The target was a baseplate protein from Alphaproteobacteria.

Target sequence: MTGSRKFLGSGLAFPLRVTPRGGIETASEERLVQQSIWVILSTAKGEMQRNPRFGCGIHDLVFTNNIPANRAQIAHQVRAALLEWERRIDLVDVRVEQGEAPNQLLIGIDYRLRANHAYGNLVYPFHLFDQGGSSRAA

Starting minibinder sequence: NDDIEFLKKLIKELKQNIKDIKKDIKYMKKNGGSKKSIKILEESILIFESLVDLAKSELKEMQ

Structure prediction before any mutation:
């Protein structure tokens, strides 16, 4: 048994139902979906040993220059990861734009929840490695 | 055991992201960054922090 389903594989829903009263069980599906999206984007492929395909390929791109072609590649990887791993949404749009701080990218994600057709968005800040040689990638 | 290793790595990466975002906010406040963009970053920190807490709680139950 992998055990990962309690946190990652099932969208994080069931552990949250054991604390206070049943009111917590009605936690917003959007909140759970957003948590899942953030975990997917924060996980490098290969990092989860029991499922090495899980995660997002953007972590292989942290050493690339901040140019339009590389931002497009990052957007492609985000789209691929969410289409594969977050099935509770229809993905409307993924954009990668330069942020206002050095090496900062802002990944904008527009989606629609399949369960209730509600539209949502989130912005995931992503950092390319400093040209000064700092290493953060695995 | 593999899940424990994964959660530890995830927590470390989430904490590093929080550090980087806090550094970005400081830079933007000093250099005239937009208030809208700073608010977006502040909201992302709250999300990352909640995920750290969730991952720590899950890790504690497994150990």
């Amino acid at each position: 048994m992998t055990g990962s389903r309690k946190f990652l594989g099932s969208g994080l829903a069931f552990p949250l139902r054991v604390t206070p009263r049943g009111g917590i069980e009605t936690a917003s599906e959007e909140r759970l979906v957003q948590q899942s999206i953030w975990v997917i984007l924060s996980t490098a492929k290969g990092e989860m040993q029991r499922n090495p395909r899980f995660g997002c390929g953007i972590h292989d791109l942290v050493f690339t220059n901040n140019i339009p072609a590389n931002r497009a590649q990052i957007a492609h990887q985000v789209r691929a990861a969410l289409l594969e791993w977050e099935r509770r949404i229809d993905l409307v749009d993924v954009r990668v734009e330069q942020g206002e701080a050095p090496n900062q990218l802002l990944i904008g994600i527009d989606y629609r929840l399949r369960a209730n057709h509600a539209y949502g968005n989130l912005v995931y800040p992503f950092h390319l490695f400093d040209q000064g040689g700092s290493s953060r990638a695995a | 055991n593999d899940d424990i290793e994964f959660l530890k790595k995830l927590i470390k990466e989430l904490k590093q992201n929080i550090k980087d975002i806090k550094k970005d906010i400081k830079y933007m406040k000093k250099n005239g960054g937009s208030k809208k963009s700073i608010k977006i970053l502040e909201e992302s920190i709250l999300i990352f922090e909640s995920l750290v807490d969730l991952a720590k709680s899950e890790l504690k139950e497994m150990q």

All structures, and all judgments of whether a mutation strengthened, weakened or preserved binding, were computed rather than measured.

The first mutant combined Lys9Leu and Ile40Glu. In the starting design, which served as the initial baseline, Lys9 in helix 1 lay against target Glu47, and Ile40 in helix 2 against target Val123. With this pair, predicted binding got far worse, and the binder could not be placed reliably. Putting a carboxylate against a nonpolar valine was a plausible cause, although the two mutations were not separated.

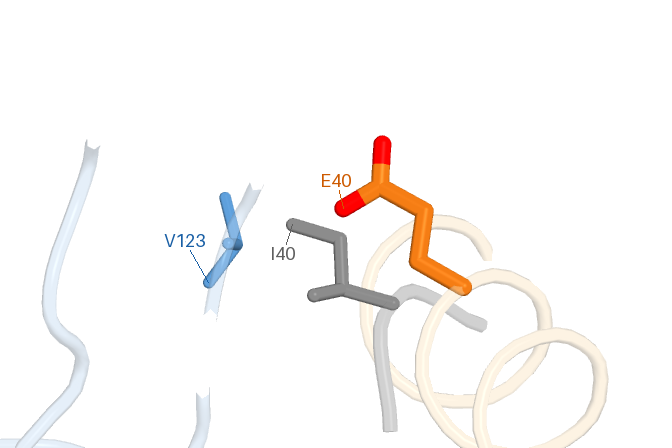
Ile40Glu beside target Val123, with the old side chain in gray, the new one in orange and target residues in blue. The close-ups each come from a single predicted structure, whose polar contacts are dashed; the text goes by what most predictions agree on, which may be fewer bonds.

Phe48Trp enlarged a helix 2 aromatic residue that rested on target Trp38 and Tyr124. Modelled against the target, this mutant showed a large loss in affinity. No dependable bound structure emerged, suggesting that the space beside these target rings accommodated a phenyl group but not the bulkier indole.

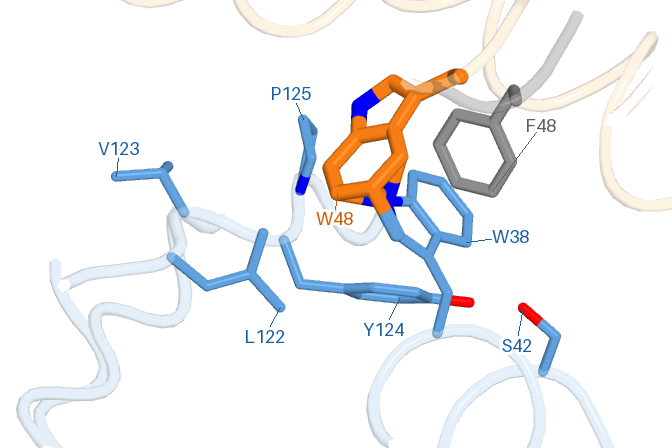
Phe48Trp among target Trp38, Ser42, Tyr124 and Pro125.

Asp3Ser was paired with Leu51Arg. Asp3 in helix 1 only grazed target Ser4 and Arg50, whereas Leu51 in helix 2 sat against target Gln35, Trp38 and Val39. Carrying both mutations, the binder was expected to attach far less firmly, and its position became uncertain. The likelier cause was the long, charged arginine meeting a largely nonpolar patch, but a contribution from Asp3Ser could not be excluded.

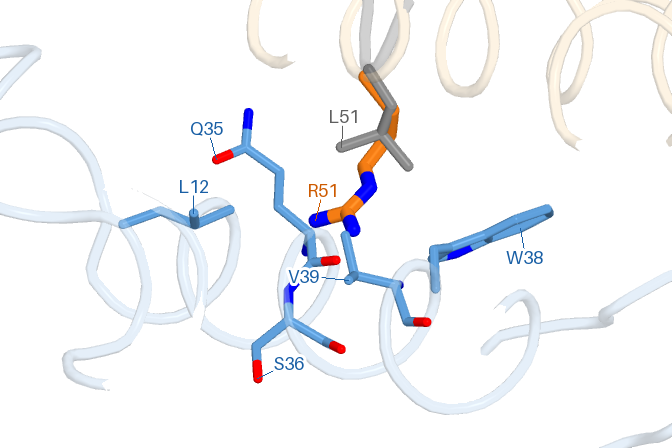
Leu51Arg, overlaid on the baseline pose, with target Gln35, Trp38 and Val39.

Tyr27Trp and Gly33Ser changed a helix 1 residue lying on target Ala101 and Pro102 and a loop residue that brushed target Glu100. In the computational screen, the pair was predicted to leave binding about unchanged, and it was not retained. Trp27 kept the tyrosine's contacts and also reached target Glu100, to which Ser33 formed a hydrogen bond. However, binder Ser34 lost its hydrogen bonds to that glutamate and binder Met28 left target Ala101, so gains and losses may have cancelled.

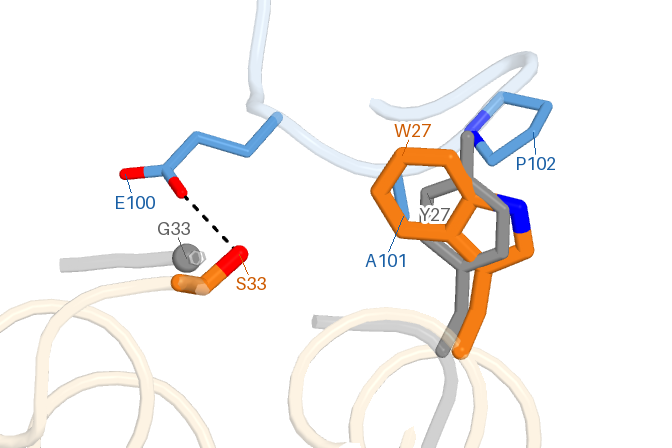
Tyr27Trp and Gly33Ser with target Glu100, Ala101 and Pro102.

Glu5Asp shortened an acidic helix 1 residue that had no persistent contact with the target. Here, predicted binding stayed about where it was, and the baseline was kept. Asp5 also made no lasting contact, consistent with a charge-preserving change outside the interface.

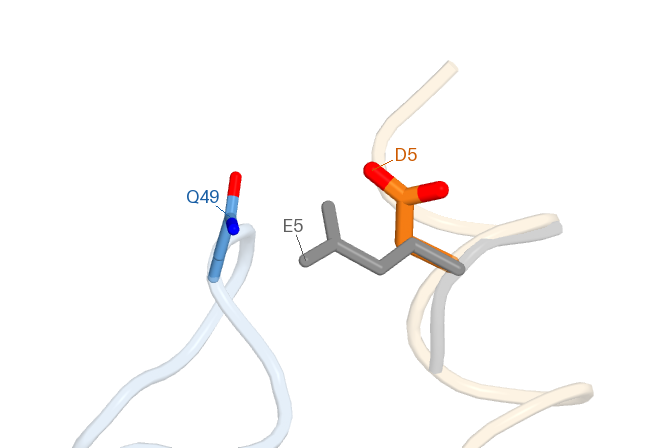
Glu5Asp shown with target Gln49.

Gln16Tyr placed an aromatic ring at another helix 1 position without a regular target partner. For this mutant, the computed result was a loss in affinity. Tyr16 did not engage the target steadily either, so the contacts did not explain the loss.

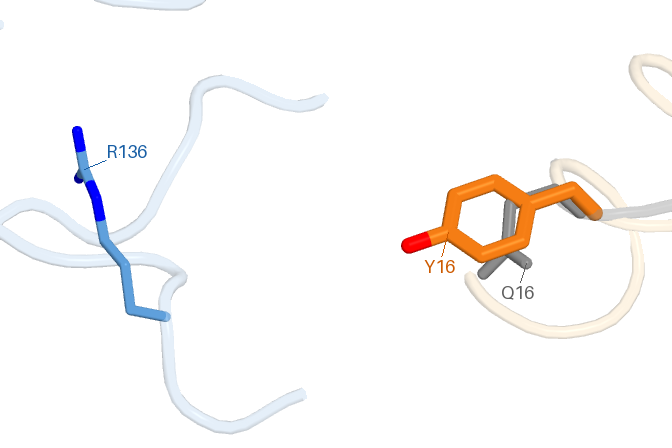
Gln16Tyr shown with target Arg136.

Met28Asn and Leu41Val were made together. Met28 in helix 1 had touched target Glu100 and Ala101, and Leu41 in helix 2 had touched target Pro125. With these mutations, the binder was predicted to hold far less firmly, and no trustworthy complex was obtained. Both side chains became shorter and may have given up their packing without forming anything in its place, although their separate effects were unknown.

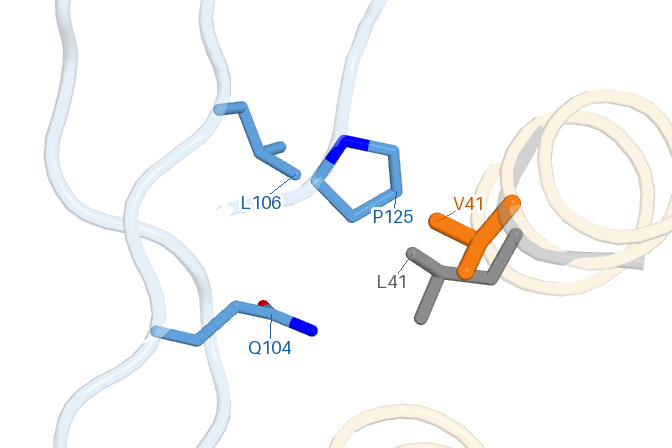
Leu41Val, superimposed on the baseline pose, with target Gln104, Leu106 and Pro125.

Leu7Val trimmed a helix 1 side chain that leaned on target Phe7. The calculations indicated weaker binding. Val7 touched target Leu12 instead, while binder Leu54 picked up target Phe14. The shorter, branched valine probably could not reach the original aromatic partner, and the new contacts apparently did not compensate.

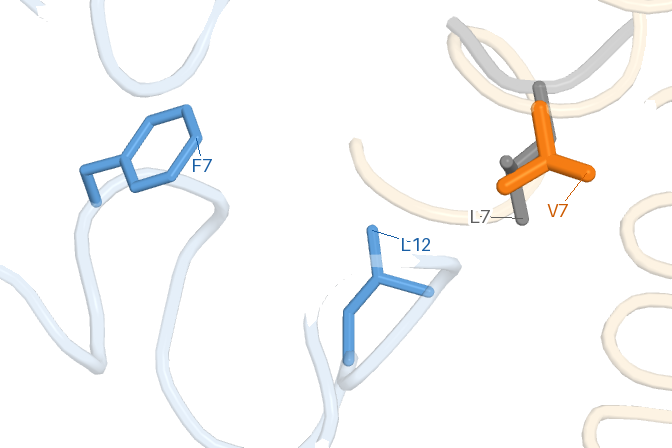
Leu7Val with target Phe7 and Leu12.

Asp3Glu was combined with Ala55Glu. Asp3 had only marginal contact with target Ser4 and Arg50, and Ala55 in helix 2 had no consistent partner. For this combination, modelled binding became far worse, with no well-defined bound arrangement. The original contacts offered no clear explanation, although a larger, charged residue at position 55 may have been difficult to accommodate.

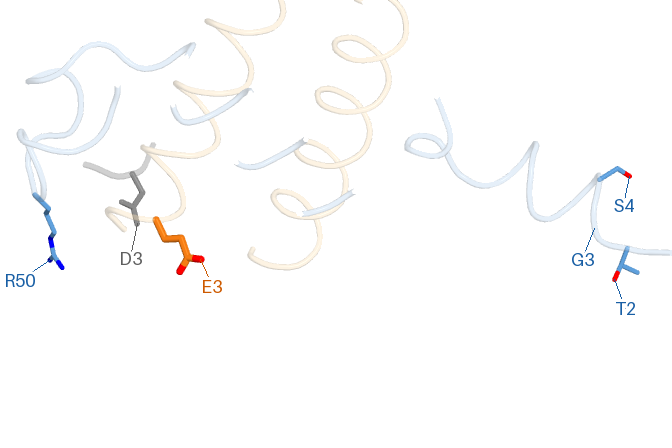
Asp3Glu with target Thr2, Gly3, Ser4 and Arg50.

Asp20Pro and Ser44Ala altered a helix 1 residue adjoining target His127 and a helix 2 residue set against target Trp38 and Pro125. Evaluated against the target, the mutant gave a predicted gain in affinity and became the baseline. Pro20 touched target His127 and Phe129, and Ala44 retained the serine's partners. Elsewhere, binder Phe6 exchanged target Glu47 for Leu12, binder Leu10 and Leu54 reached target Val39 and Phe14, respectively, and binder Asp24 lost its packing against target His127. Both mutations replaced polar groups with nonpolar ones beside target rings, which plausibly lowered the cost of shedding water, but neither could be credited alone.

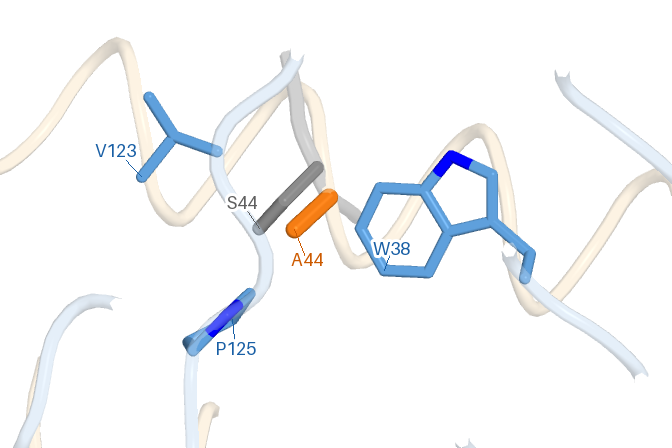
Ser44Ala with target Trp38, Val123 and Pro125.

On this baseline, Asp2Pro and Met28Gln were introduced at opposite ends of helix 1. Asp2 scarcely reached target Arg50, while Met28 lay across target Glu100 and Ala101. Bearing the pair, the binder was expected to attach much less firmly and could not be positioned with confidence. As in the Met28Asn mutant, an amide had replaced the methionine, which suggested a need for nonpolar packing there, although each case included another mutation.

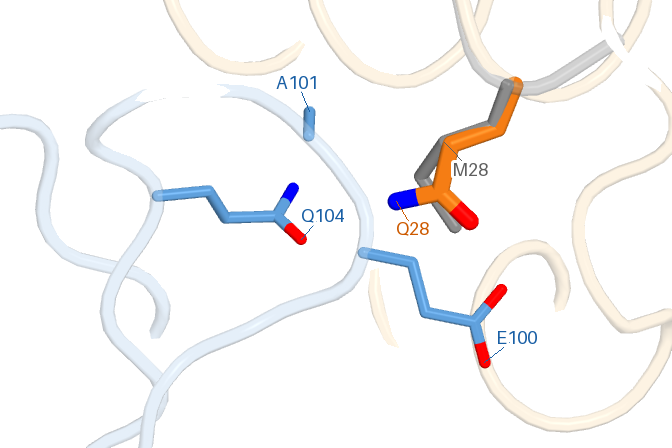
Met28Gln, placed on the baseline pose, with target Glu100, Ala101 and Gln104.

Glu13Ile replaced a helix 1 glutamate that pressed against target Glu47, bringing like charges close together. This mutation was predicted to strengthen binding and was carried forward. Ile13 nestled against target Ser42, Thr43 and Glu47. Binder Asp2 also gained contact with target Arg50, whereas binder Phe6, Asp24 and Leu54 lost packing with target Leu12, Gln104 and Phe14, respectively. The improvement belonged to this single mutation and probably reflected both relief of charge repulsion and broader nonpolar contact.

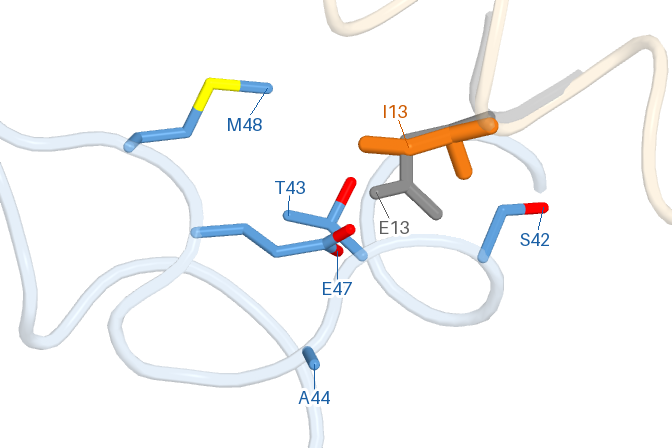
Glu13Ile with target Ser42, Thr43, Glu47 and Met48.

Tyr27His was tested with Ala44Val. Binder Tyr27 rested on target Ala101 and Pro102, and binder Ala44 on target Trp38 and Pro125. In this case, predicted binding got worse. Both new residues kept those partners, but binder Ser37, Leu41 and Phe48 lost their packing against target Glu100, Gln104 and Tyr124, respectively. Because these losses all lay along helix 2, the bulkier valine may have propped that helix away from the target, though His27 could also have contributed.

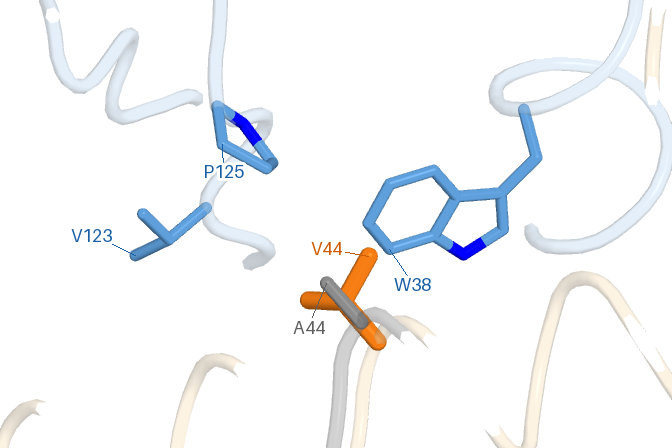
Ala44Val with target Trp38, Val123 and Pro125.

Asp24Ile and Gly33Arg came next. Asp24 in helix 1 touched target Ala101 and His127 and hydrogen-bonded to target Gln104 and His127, while Gly33 in the loop skimmed target Glu100. The mutant registered a large loss in computed affinity. Arg33 formed a salt bridge with target Glu100, but Ile24 retained only packing against target His127. Binder Phe6, Tyr27 and Met28 also separated from target Phe7, Pro102 and Ala101, respectively. Depriving polar target side chains of their hydrogen-bond partner may have outweighed the salt bridge, or the loop may have needed the flexibility of a small residue.

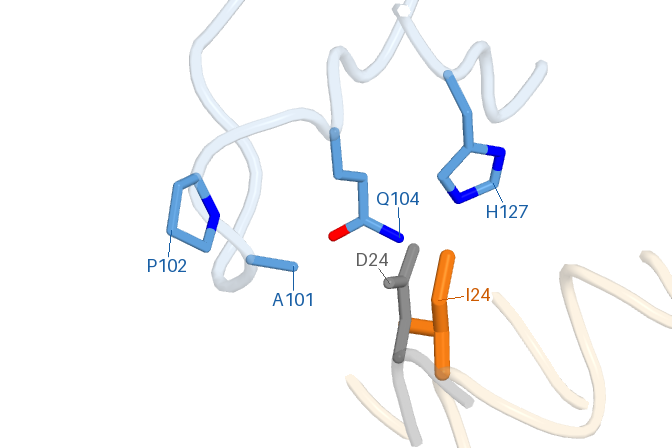
Asp24Ile with target Ala101, Pro102, Gln104 and His127.

Asp24Ser changed the same aspartate, now together with Leu41Asn, at a helix 2 position that lay against target Gln104 and Pro125. Carrying these mutations, the binder was predicted to attach more firmly, and it became the baseline. Ser24 preserved a hydrogen bond to target His127, and Asn41 took over hydrogen bonding to target Gln104. Binder Ile40 and Phe48 gained target Leu106 and Ser42, respectively, while binder Met28 left target Ala101 and binder Ser37 lost its hydrogen bond to target Glu100. The new residues appeared to share the aspartate's polar role, perhaps letting helix 2 settle more closely, but neither was tested alone.

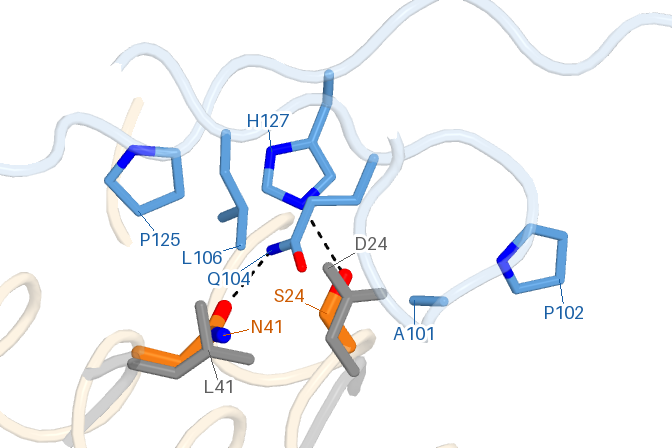
Asp24Ser and Leu41Asn with target Gln104, Leu106, Pro125 and His127.

Phe6Ile and Ile21Pro modified helix 1 residues that contacted target Met48 and Pro125, respectively. The screen predicted essentially unchanged binding, and the pair was not adopted. Ile6 touched target Met48 and Arg50, and Pro21 lay against target His127. Binder Asn17 gained a hydrogen bond to the backbone of target Ser42, while binder Ile40 lost target Val123. The exchanged contacts seemed to be of similar value.

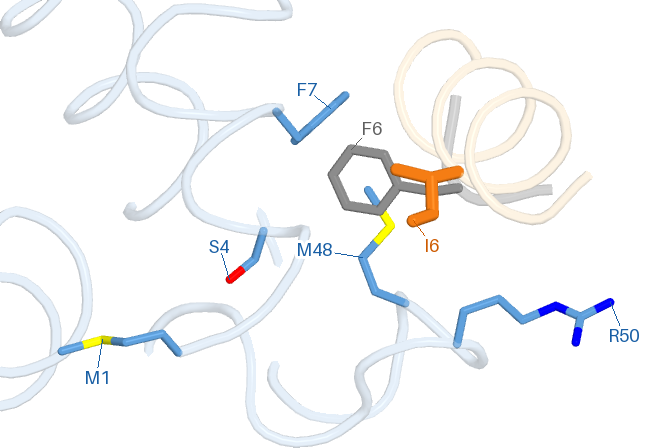
Phe6Ile with target Phe7, Met48 and Arg50.

The best design overall carried Glu13Ile, Asp20Pro, Asp24Ser, Leu41Asn and Ser44Ala. It was predicted to bind far better than the starting design, and its interface was modelled with confidence.

Final sequence: NDDIEFLKKLIKILKQNIKPIKKSIKYMKKNGGSKKSIKINEEAILIFESLVDLAKSELKEMQ

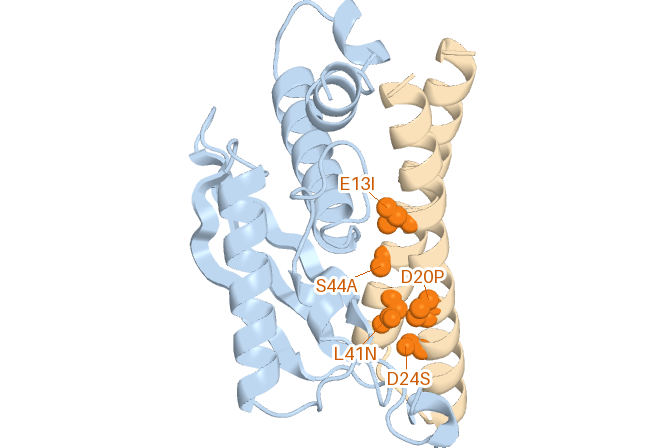
The whole final complex, with the target in pale blue, the binder in pale orange and side chains that differ from the start as orange spheres.

Taken together, the predictions favored a nonpolar helix 2 face around target Trp38, formed by a small alanine at binder position 44 and by Ile47, Phe48 and Leu51, with binder Ile40 covering target Leu106 and Val123. On helix 1, they favored leucine over valine at position 7 and a hydrophobic residue rather than an acid at position 13, opposite target Glu47. Binder Pro20 beside target His127 and binder Met28 beside target Glu100 were also supported, though only by paired mutations. Target His127 and Gln104 appeared to prefer compact hydrogen-bonding partners, supplied by binder Ser24 and Asn41.

The predictions most clearly disfavored tryptophan at binder position 48, and also tyrosine at position 16, for no evident reason. Less certainly, because the evidence came from double mutants, they argued against charge at positions 40, 51 and 55, added bulk at 44, an amide at 28, and a side chain unable to form hydrogen bonds at 24.